# Side-chain changes in a minibinder against caspase 10

The target was caspase 10.

Target sequence: MKSQGQHWYSSSDKNCKVSFREKLLIIDSNLGVQDVENLKFLCIGLVPNKKLEKSSSASDVFEHLLAEDLLSEEDPFFLAELLYIIRQKKLLQHLNCTKEEVERLLPTRQRVSLFRPP

Starting minibinder sequence: SIERSIASYEYYSKREGIIQNQADDPDMSKPVTKYLAEEFLKKVEEFLKEAKRKKKEDKENREKYKELIKKTKELIKKIKEIIKQVN

Folding the sequences together gives this model.
């Protein structure tokens, strides 16, 4: 049974036992200070400014996205877009997304306004 | 208010830098970067029209709006250069 399942091998198999919150921690560990500032900037208008100002890590930002229903295990695409925009495409694997999927879907999926000045 | 308009400009100026970084990165999709830059250009052009309208309505801040309009036109030029760069 286990050996037959291996021919259904996908990038998600490595993450089957890792919780969604653990995947977010892995993403956080690969982001630098400038990446966090860019994520906070891109969330203006979606996360209250007071919460963004208090955020010092990507994990803080992710918690706010979860609380605003902009991020969930079932729908991580907004975070995938953010990671793509800040040029952290290698981290998309942790969301079961590829660079090519984001590139294909981004122009067709305008669920949230792309540019929200303060 | 002039304060909100200045804050909006600062937002757009920083966003242009992020798009410029995408344009400079050979591993980023040129069609996606072009799409984002074109949508961004529409937003900044709308902002420019609003700033020109506010300049007419708010004589007290006329000179501040004049400077904001100049900076916004410069920003629009940069965005158009990004679109050319990734075309």
């Amino acid at each position: 049974m286990k050996s037959q399942g291996q021919h259904w091998y996908s990038s998600s198999d490595k993450n089957c036992k890792v919780s969604f919150r653990e995947k977010l921690l892995i993403i956080d560990s690969n982001l630098g200070v400038q990446d966090v500032e860019n994520l906070k900037f891109l969330c203006i208008g979606l996360v209250p400014n007071k919460k963004l100002e208090k955020s010092s890590s990507a994990s803080d930002v992710f918690e706010h996205l979860l609380a605003e229903d902009l991020l969930s295990e079932e729908d991580p695409f907004f975070l995938a877009e953010l990671l793509y925009i800040i040029r952290q495409k290698k981290l998309l694997q942790h969301l079961n997304c590829t660079k090519e999927e984001v590139e294909r879907l981004l122009p067709t999926r305008q669920r949230v306004s792309l540019f929200r000045p303060p | 208010s002039i304060e909100r308009s200045i804050a909006s400009y600062e937002y757009y100026s920083k966003r242009e830098g992020i798009i410029q970084n995408q344009a400079d990165d050979p591993d980023m999709s040129k069609p996606v970067t072009k799409y984002l830059a074109e949508e961004f250009l529409k937003k900044v052009e709308e902002f420019l029209k609003e700033a020109k309208r506010k300049k007419k309505e708010d004589k007290e801040n006329r000179e501040k709006y004049k400077e904001l309009i100049k900076k916004t036109k410069e920003l629009i030029k940069k965005i158009k250069e990004i679109i050319k760069q990734v075309n």

Every structure and binding outcome described here comes from computational prediction, not from measurement.

## Met28→Glu

With Met28→Glu, the modelled interface deteriorated sharply. Met28, in the loop between the binder's first two helices, had rested against the target's Tyr84, Arg87 and Lys89. Glutamate might seem a natural partner for two basic residues, but this candidate could not be placed reliably on the target. The site probably favored a side chain able to cover the tyrosine ring and the hydrocarbon stems of arginine and lysine.

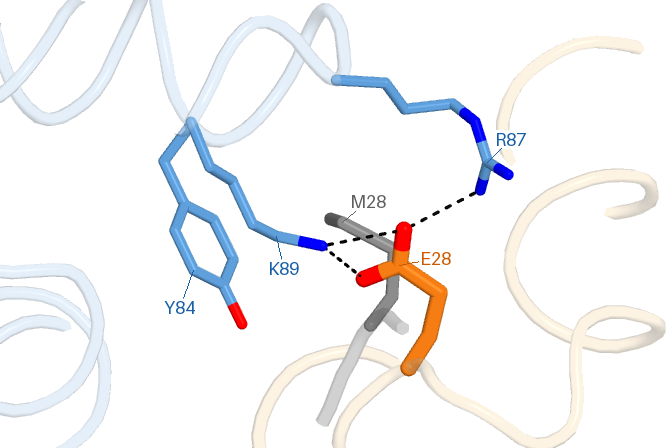
Met28→Glu beside target Tyr84, Arg87 and Lys89, with the old side chain in gray, the new one in orange and target residues in blue. Dashes in these pictures mark polar contacts in a single prediction; the discussion ignores those that don't recur across predictions.

## Met28→Phe

Met28→Phe underperformed the starting design in silico by a wide margin. Again no dependable binding arrangement emerged, so hydrophobicity alone did not replace methionine's contacts with target Tyr84, Arg87 and Lys89. A rigid ring with no polar group may have fitted this partly polar site poorly.

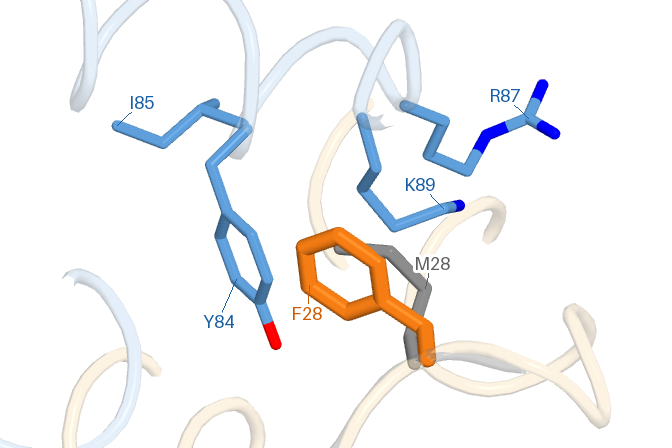
Met28→Phe laid onto the earlier design's pose, with target Tyr84, Ile85, Arg87 and Lys89.

## Pro31→Glu

Pro31→Glu improved the modelled interface, and this candidate became the running best. Neither residue at this position in the binder's second helix made lasting contact with the target, and binder Lys43 lost its contact with target Phe115, so the contacts did not explain the gain. An indirect effect on the start of the helix or the preceding loop was possible.

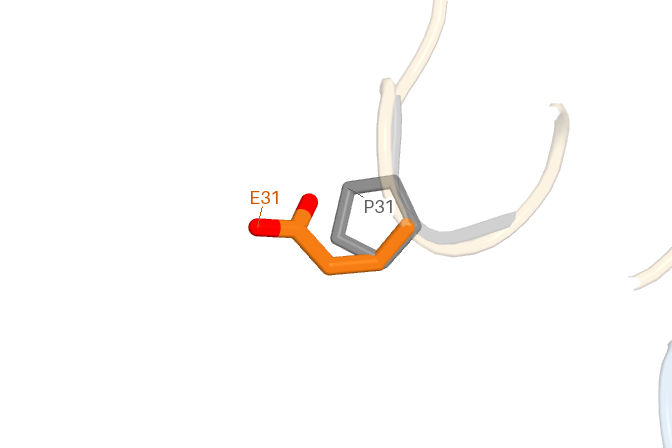
Pro31→Glu, with no target residue near enough to be drawn.

## Tyr11→Phe + Ser29→Ile

The candidate carrying Tyr11→Phe + Ser29→Ile fell far below the running best in silico. Tyr11, in the binder's first helix, had lain against target Phe41 and the stretch from Phe115 to Pro118, hydrogen bonding to the backbone of Leu114 and Arg116. Ser29, in the binder's loop, had touched target Glu103 and made a backbone hydrogen bond to Tyr84.

The double change left no trustworthy pose. It removed the tyrosine hydroxyl and put a bulky, branched residue in the loop, and either could have contributed.

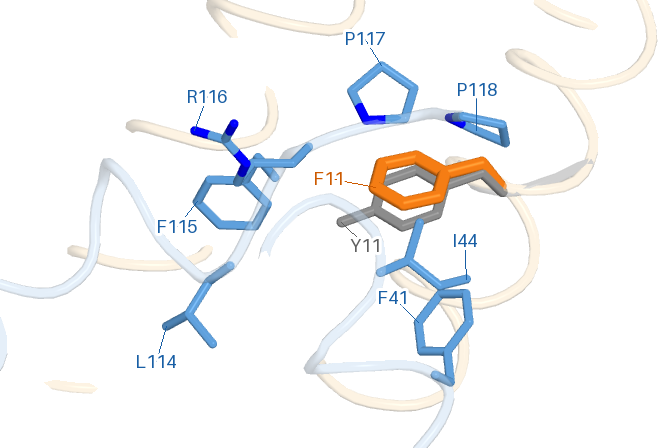
Tyr11→Phe from the double change, laid onto the earlier pose, with target Phe41, Ile44 and Leu114 through Pro118.

## Gln22→Ile

The modelled interface deteriorated with Gln22→Ile. Glutamine, in the binder's first helix, had only grazed target Ile85 and Arg87. Isoleucine settled against both, and binder Asp27 gained a backbone hydrogen bond to target Lys99. These added contacts did not account for the decline, a reminder that closer packing need not give a better prediction.

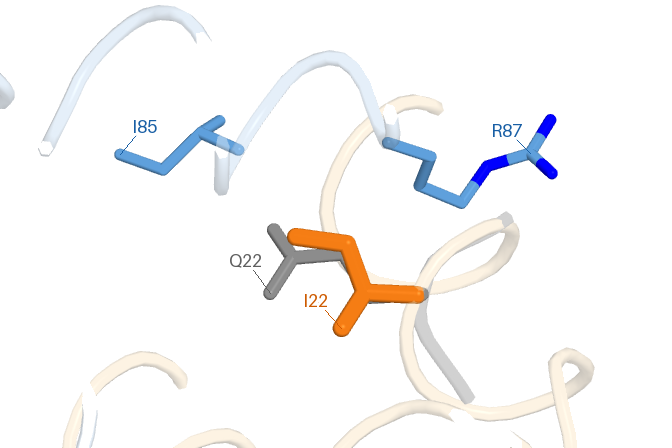
Gln22→Ile next to target Ile85 and Arg87.

## Asn21→Asp

Asn21→Asp left the modelled interface about as good as before and was not kept. Both residues at this first-helix position merely brushed target Arg87, while binder Lys43 regained contact with target Phe115. The new negative charge formed no salt bridge, perhaps because it lay too far toward the rim.

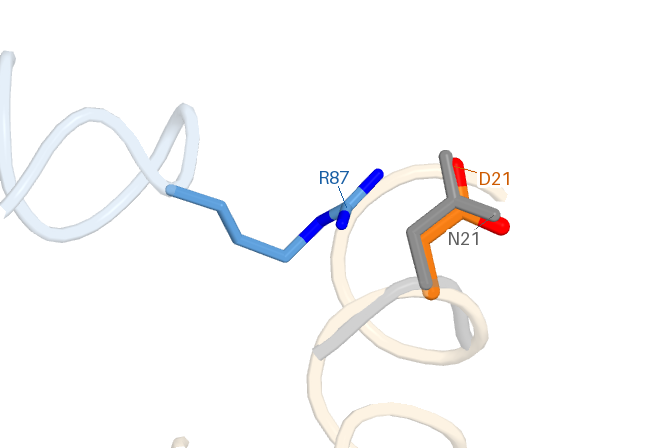
Asn21→Asp near target Arg87.

## Tyr11→Phe

On its own, Tyr11→Phe underperformed the running best in silico. Phenylalanine kept contact with target Phe41, Arg116 and Pro117 and reached Ile44, but lost Phe115, Pro118 and both hydrogen bonds to the target's backbone. Binder Val32 also came away from target Leu106.

Since the two side chains differ only by a hydroxyl, that group probably held the ring against the target's loop. The setback was smaller than with the earlier pair, suggesting that Ser29→Ile had added harm there.

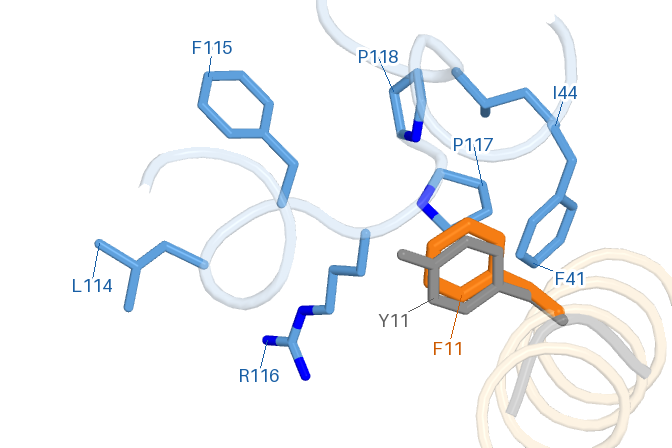
Tyr11→Phe among target Phe41, Ile44 and Leu114 through Pro118.

## Lys14→Leu

Lys14→Leu made the modelled interface deteriorate severely. Lysine, in the binder's first helix, had leaned on target Phe41, whereas the leucine candidate found no convincing placement. Lysine can lay its long hydrocarbon stem on a ring while keeping its charge in water, and a shorter, branched leucine may have been unable to fill both roles.

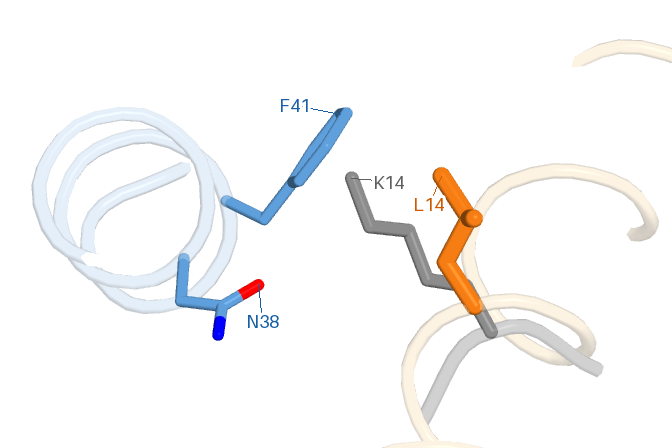
Lys14→Leu with target Asn38 and Phe41.

## Phe40→Leu

Phe40→Leu outperformed the running best in silico and was carried forward with Glu31. Leucine preserved this second-helix position's contact with target Phe115. Along the same helix, binder Tyr35 gained contacts with target Leu106 and Leu114, and binder Leu36 also reached Leu114. The smaller side chain may have let the helix sit more snugly on that hydrophobic surface.

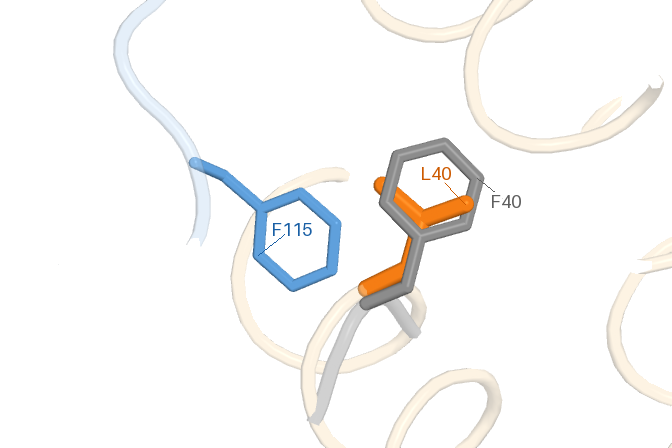
Phe40→Leu against target Phe115.

## Arg15→Trp + Gln22→Ile

With Arg15→Trp + Gln22→Ile, the modelled interface improved, and both first-helix changes joined the running best. Arg15 had contacted target Phe41, Leu42 and Phe115 and hydrogen bonded to the backbone of Leu114. Tryptophan gave up that bond but kept the three hydrophobic partners and added Ile85. Binder Ile22 lay against target Ile85 and Arg87, which glutamine had only skimmed. Elsewhere, binder Tyr11 gained target Ile44, and binder Glu39 lost target Leu114.

Gln22→Ile had been unfavorable alone, which pointed to tryptophan, a broad ring well suited to a nonpolar patch. However, Arg15→Trp was never tested alone and Leu40 had arrived in between, so the changes may have depended on each other.

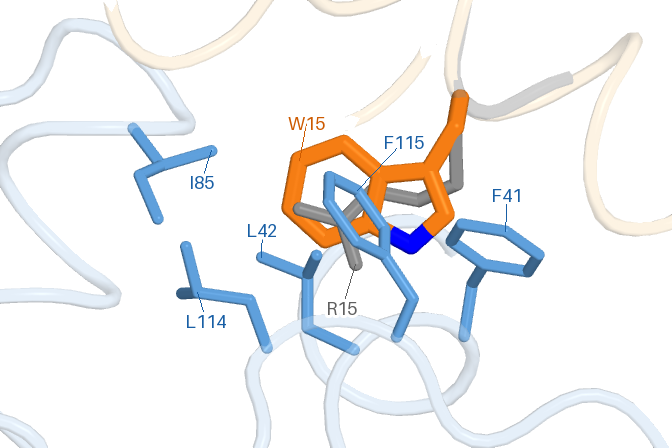
Arg15→Trp from the double change, with target Phe41, Leu42, Ile85, Leu114 and Phe115.

## Met28→Leu

Met28→Leu roughly matched the running best in silico, and methionine stayed. Leucine held on to target Tyr84 and Arg87 but not Lys89, which instead formed a salt bridge with binder Asp27. Binder Ser29 added a backbone hydrogen bond to target Glu103. An aliphatic replacement thus seemed tolerable, with its loop neighbors perhaps making up for the shorter reach.

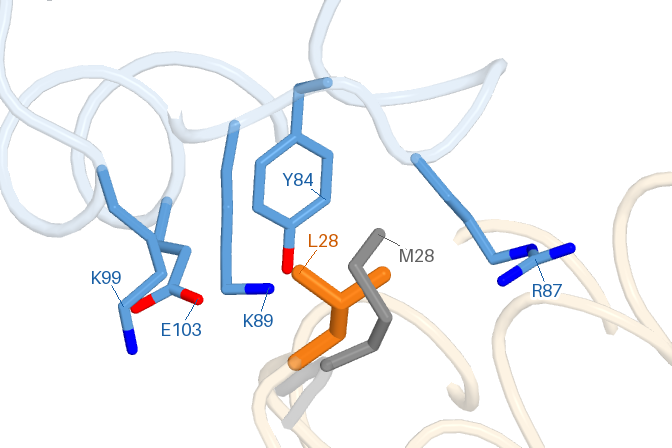
Met28→Leu with target Tyr84, Arg87, Lys89, Lys99 and Glu103.

## Trp15→Tyr + Met28→Tyr

The modelled interface held level under Trp15→Tyr + Met28→Tyr, and neither change was kept. Binder Tyr15 retained target Phe41, Leu42 and Phe115 but lost Ile85, while binder Glu39 regained target Leu114. Binder Tyr28 kept all of methionine's partners and hydrogen bonded to the backbone of target Arg87, Gln88 and Lys89.

A ring could therefore fit at position 28. Those hydrogen bonds might explain why tyrosine was tolerated where phenylalanine was not, although the surrounding design had also changed. A gain at one position could also have hidden a loss at the other.

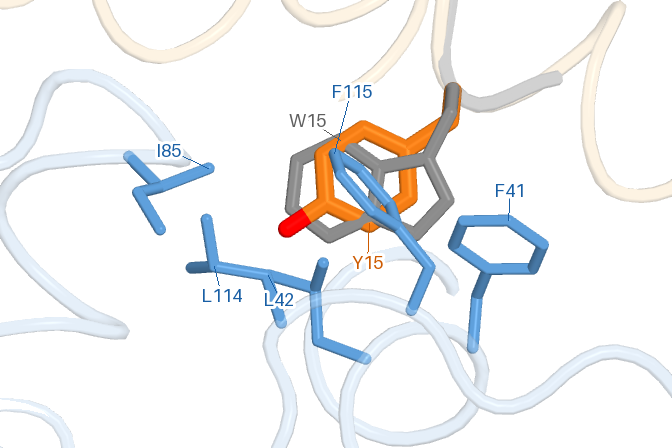
Trp15→Tyr from the double change, with target Phe41, Leu42, Ile85, Leu114 and Phe115.

## Leu40→Tyr

Leu40→Tyr made little difference in silico, so leucine remained. Tyrosine also met target Phe115, and binder Asp25 gained a salt bridge with target Lys89. Because this large ring was tolerated, smaller size alone seemed an incomplete explanation for leucine's earlier advantage over phenylalanine.

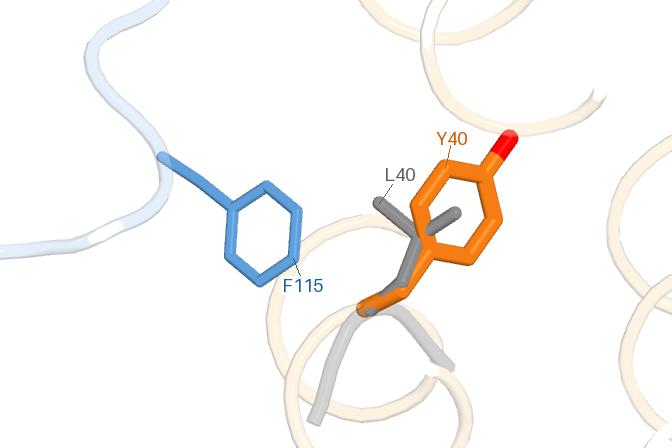
Leu40→Tyr beside target Phe115.

## Lys43→Val

Lys43→Val performed on a par with the running best in silico and was not adopted. Valine maintained the second helix's contact with target Phe115, and the salt bridge between binder Asp25 and target Lys89 appeared again. Position 43 apparently needed neither a positive charge nor a long side chain.

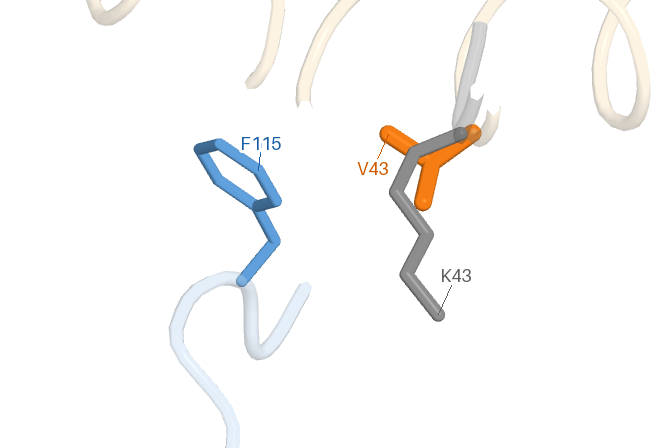
Lys43→Val beside target Phe115.

## Lys14→Phe + Glu39→Val

Lys14→Phe + Glu39→Val heavily underperformed the running best in silico. The binder took a different pose, in which Phe14 met target Asn38 and Ile86 instead of lysine's partner, Phe41. In the second helix, Val39 touched target Leu114 as well as Phe115, which glutamate had already contacted.

The new hydrophobic surface may have favored a poorer docking arrangement. The earlier Lys14→Leu result cast suspicion on position 14, but the two changes were not separated.

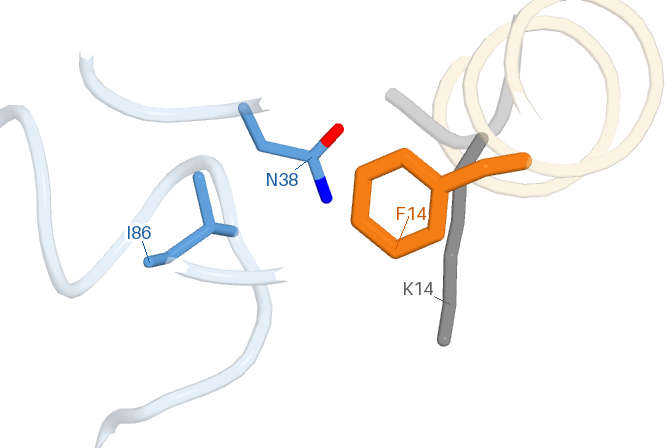
Lys14→Phe from the double change, with the old binder laid onto the new pose beside target Asn38 and Ile86.

## Asn21→Leu

After Asn21→Leu, the modelled interface was of much the same quality, and the running best stood. Leucine made fuller contact with target Arg87 than asparagine had, and binder Asp25 paired with target Lys89. As with aspartate, the position appeared to have little influence.

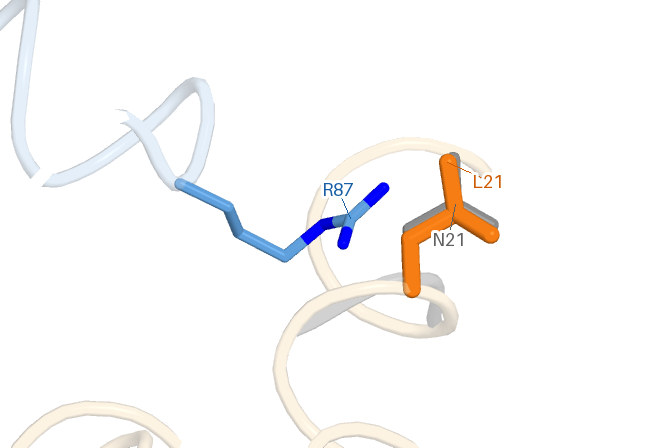
Asn21→Leu near target Arg87.

## Pro31→Glu + Phe40→Leu + Arg15→Trp + Gln22→Ile

The best design overall carried these four changes and far outperformed the starting minibinder in silico.

Final sequence: SIERSIASYEYYSKWEGIIQNIADDPDMSKEVTKYLAEELLKKVEEFLKEAKRKKKEDKENREKYKELIKKTKELIKKIKEIIKQVN

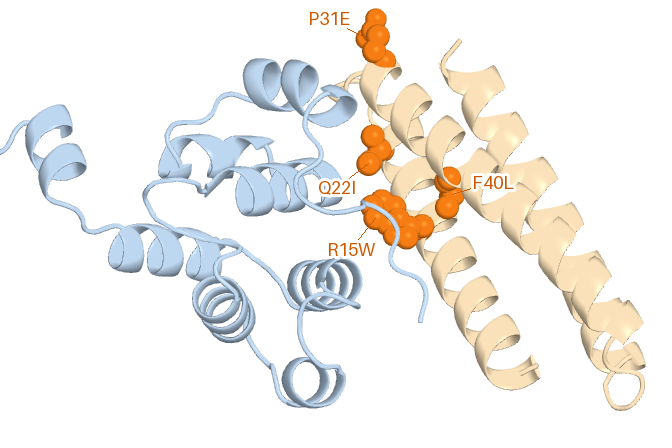
The final complex, with the target in pale blue, the binder in pale orange and the side chains that differ from the start as orange spheres.

On the binder's first helix, the predictions favored aromatic residues over the target's hydrophobic patch around Phe41, Leu42 and Phe115. Tyr11 supplied both a ring and a hydrogen bond to the target's Arg116 backbone, Lys14 and Ile18 lay against target Phe41, and Trp15 and Ile22 together covered target Ile85.

In the binder's loop, they favored methionine or leucine at position 28 against target Tyr84 and Arg87, with tyrosine tolerated alongside Tyr15. Binder Asp25 supplied a salt bridge to target Arg87, and binder Ser29 a backbone hydrogen bond to target Tyr84. On the second helix, whose Val32 and Tyr35 met target Glu103, Leu106 and Pro107, they preferred glutamate to proline at 31 and leucine to phenylalanine at 40, where tyrosine also served. Positions 21 and 43 accepted the replacements tried.

The predictions argued against removing the Tyr11 hydroxyl, making position 14 hydrophobic, placing glutamate or phenylalanine at 28, or introducing Ile22 by itself.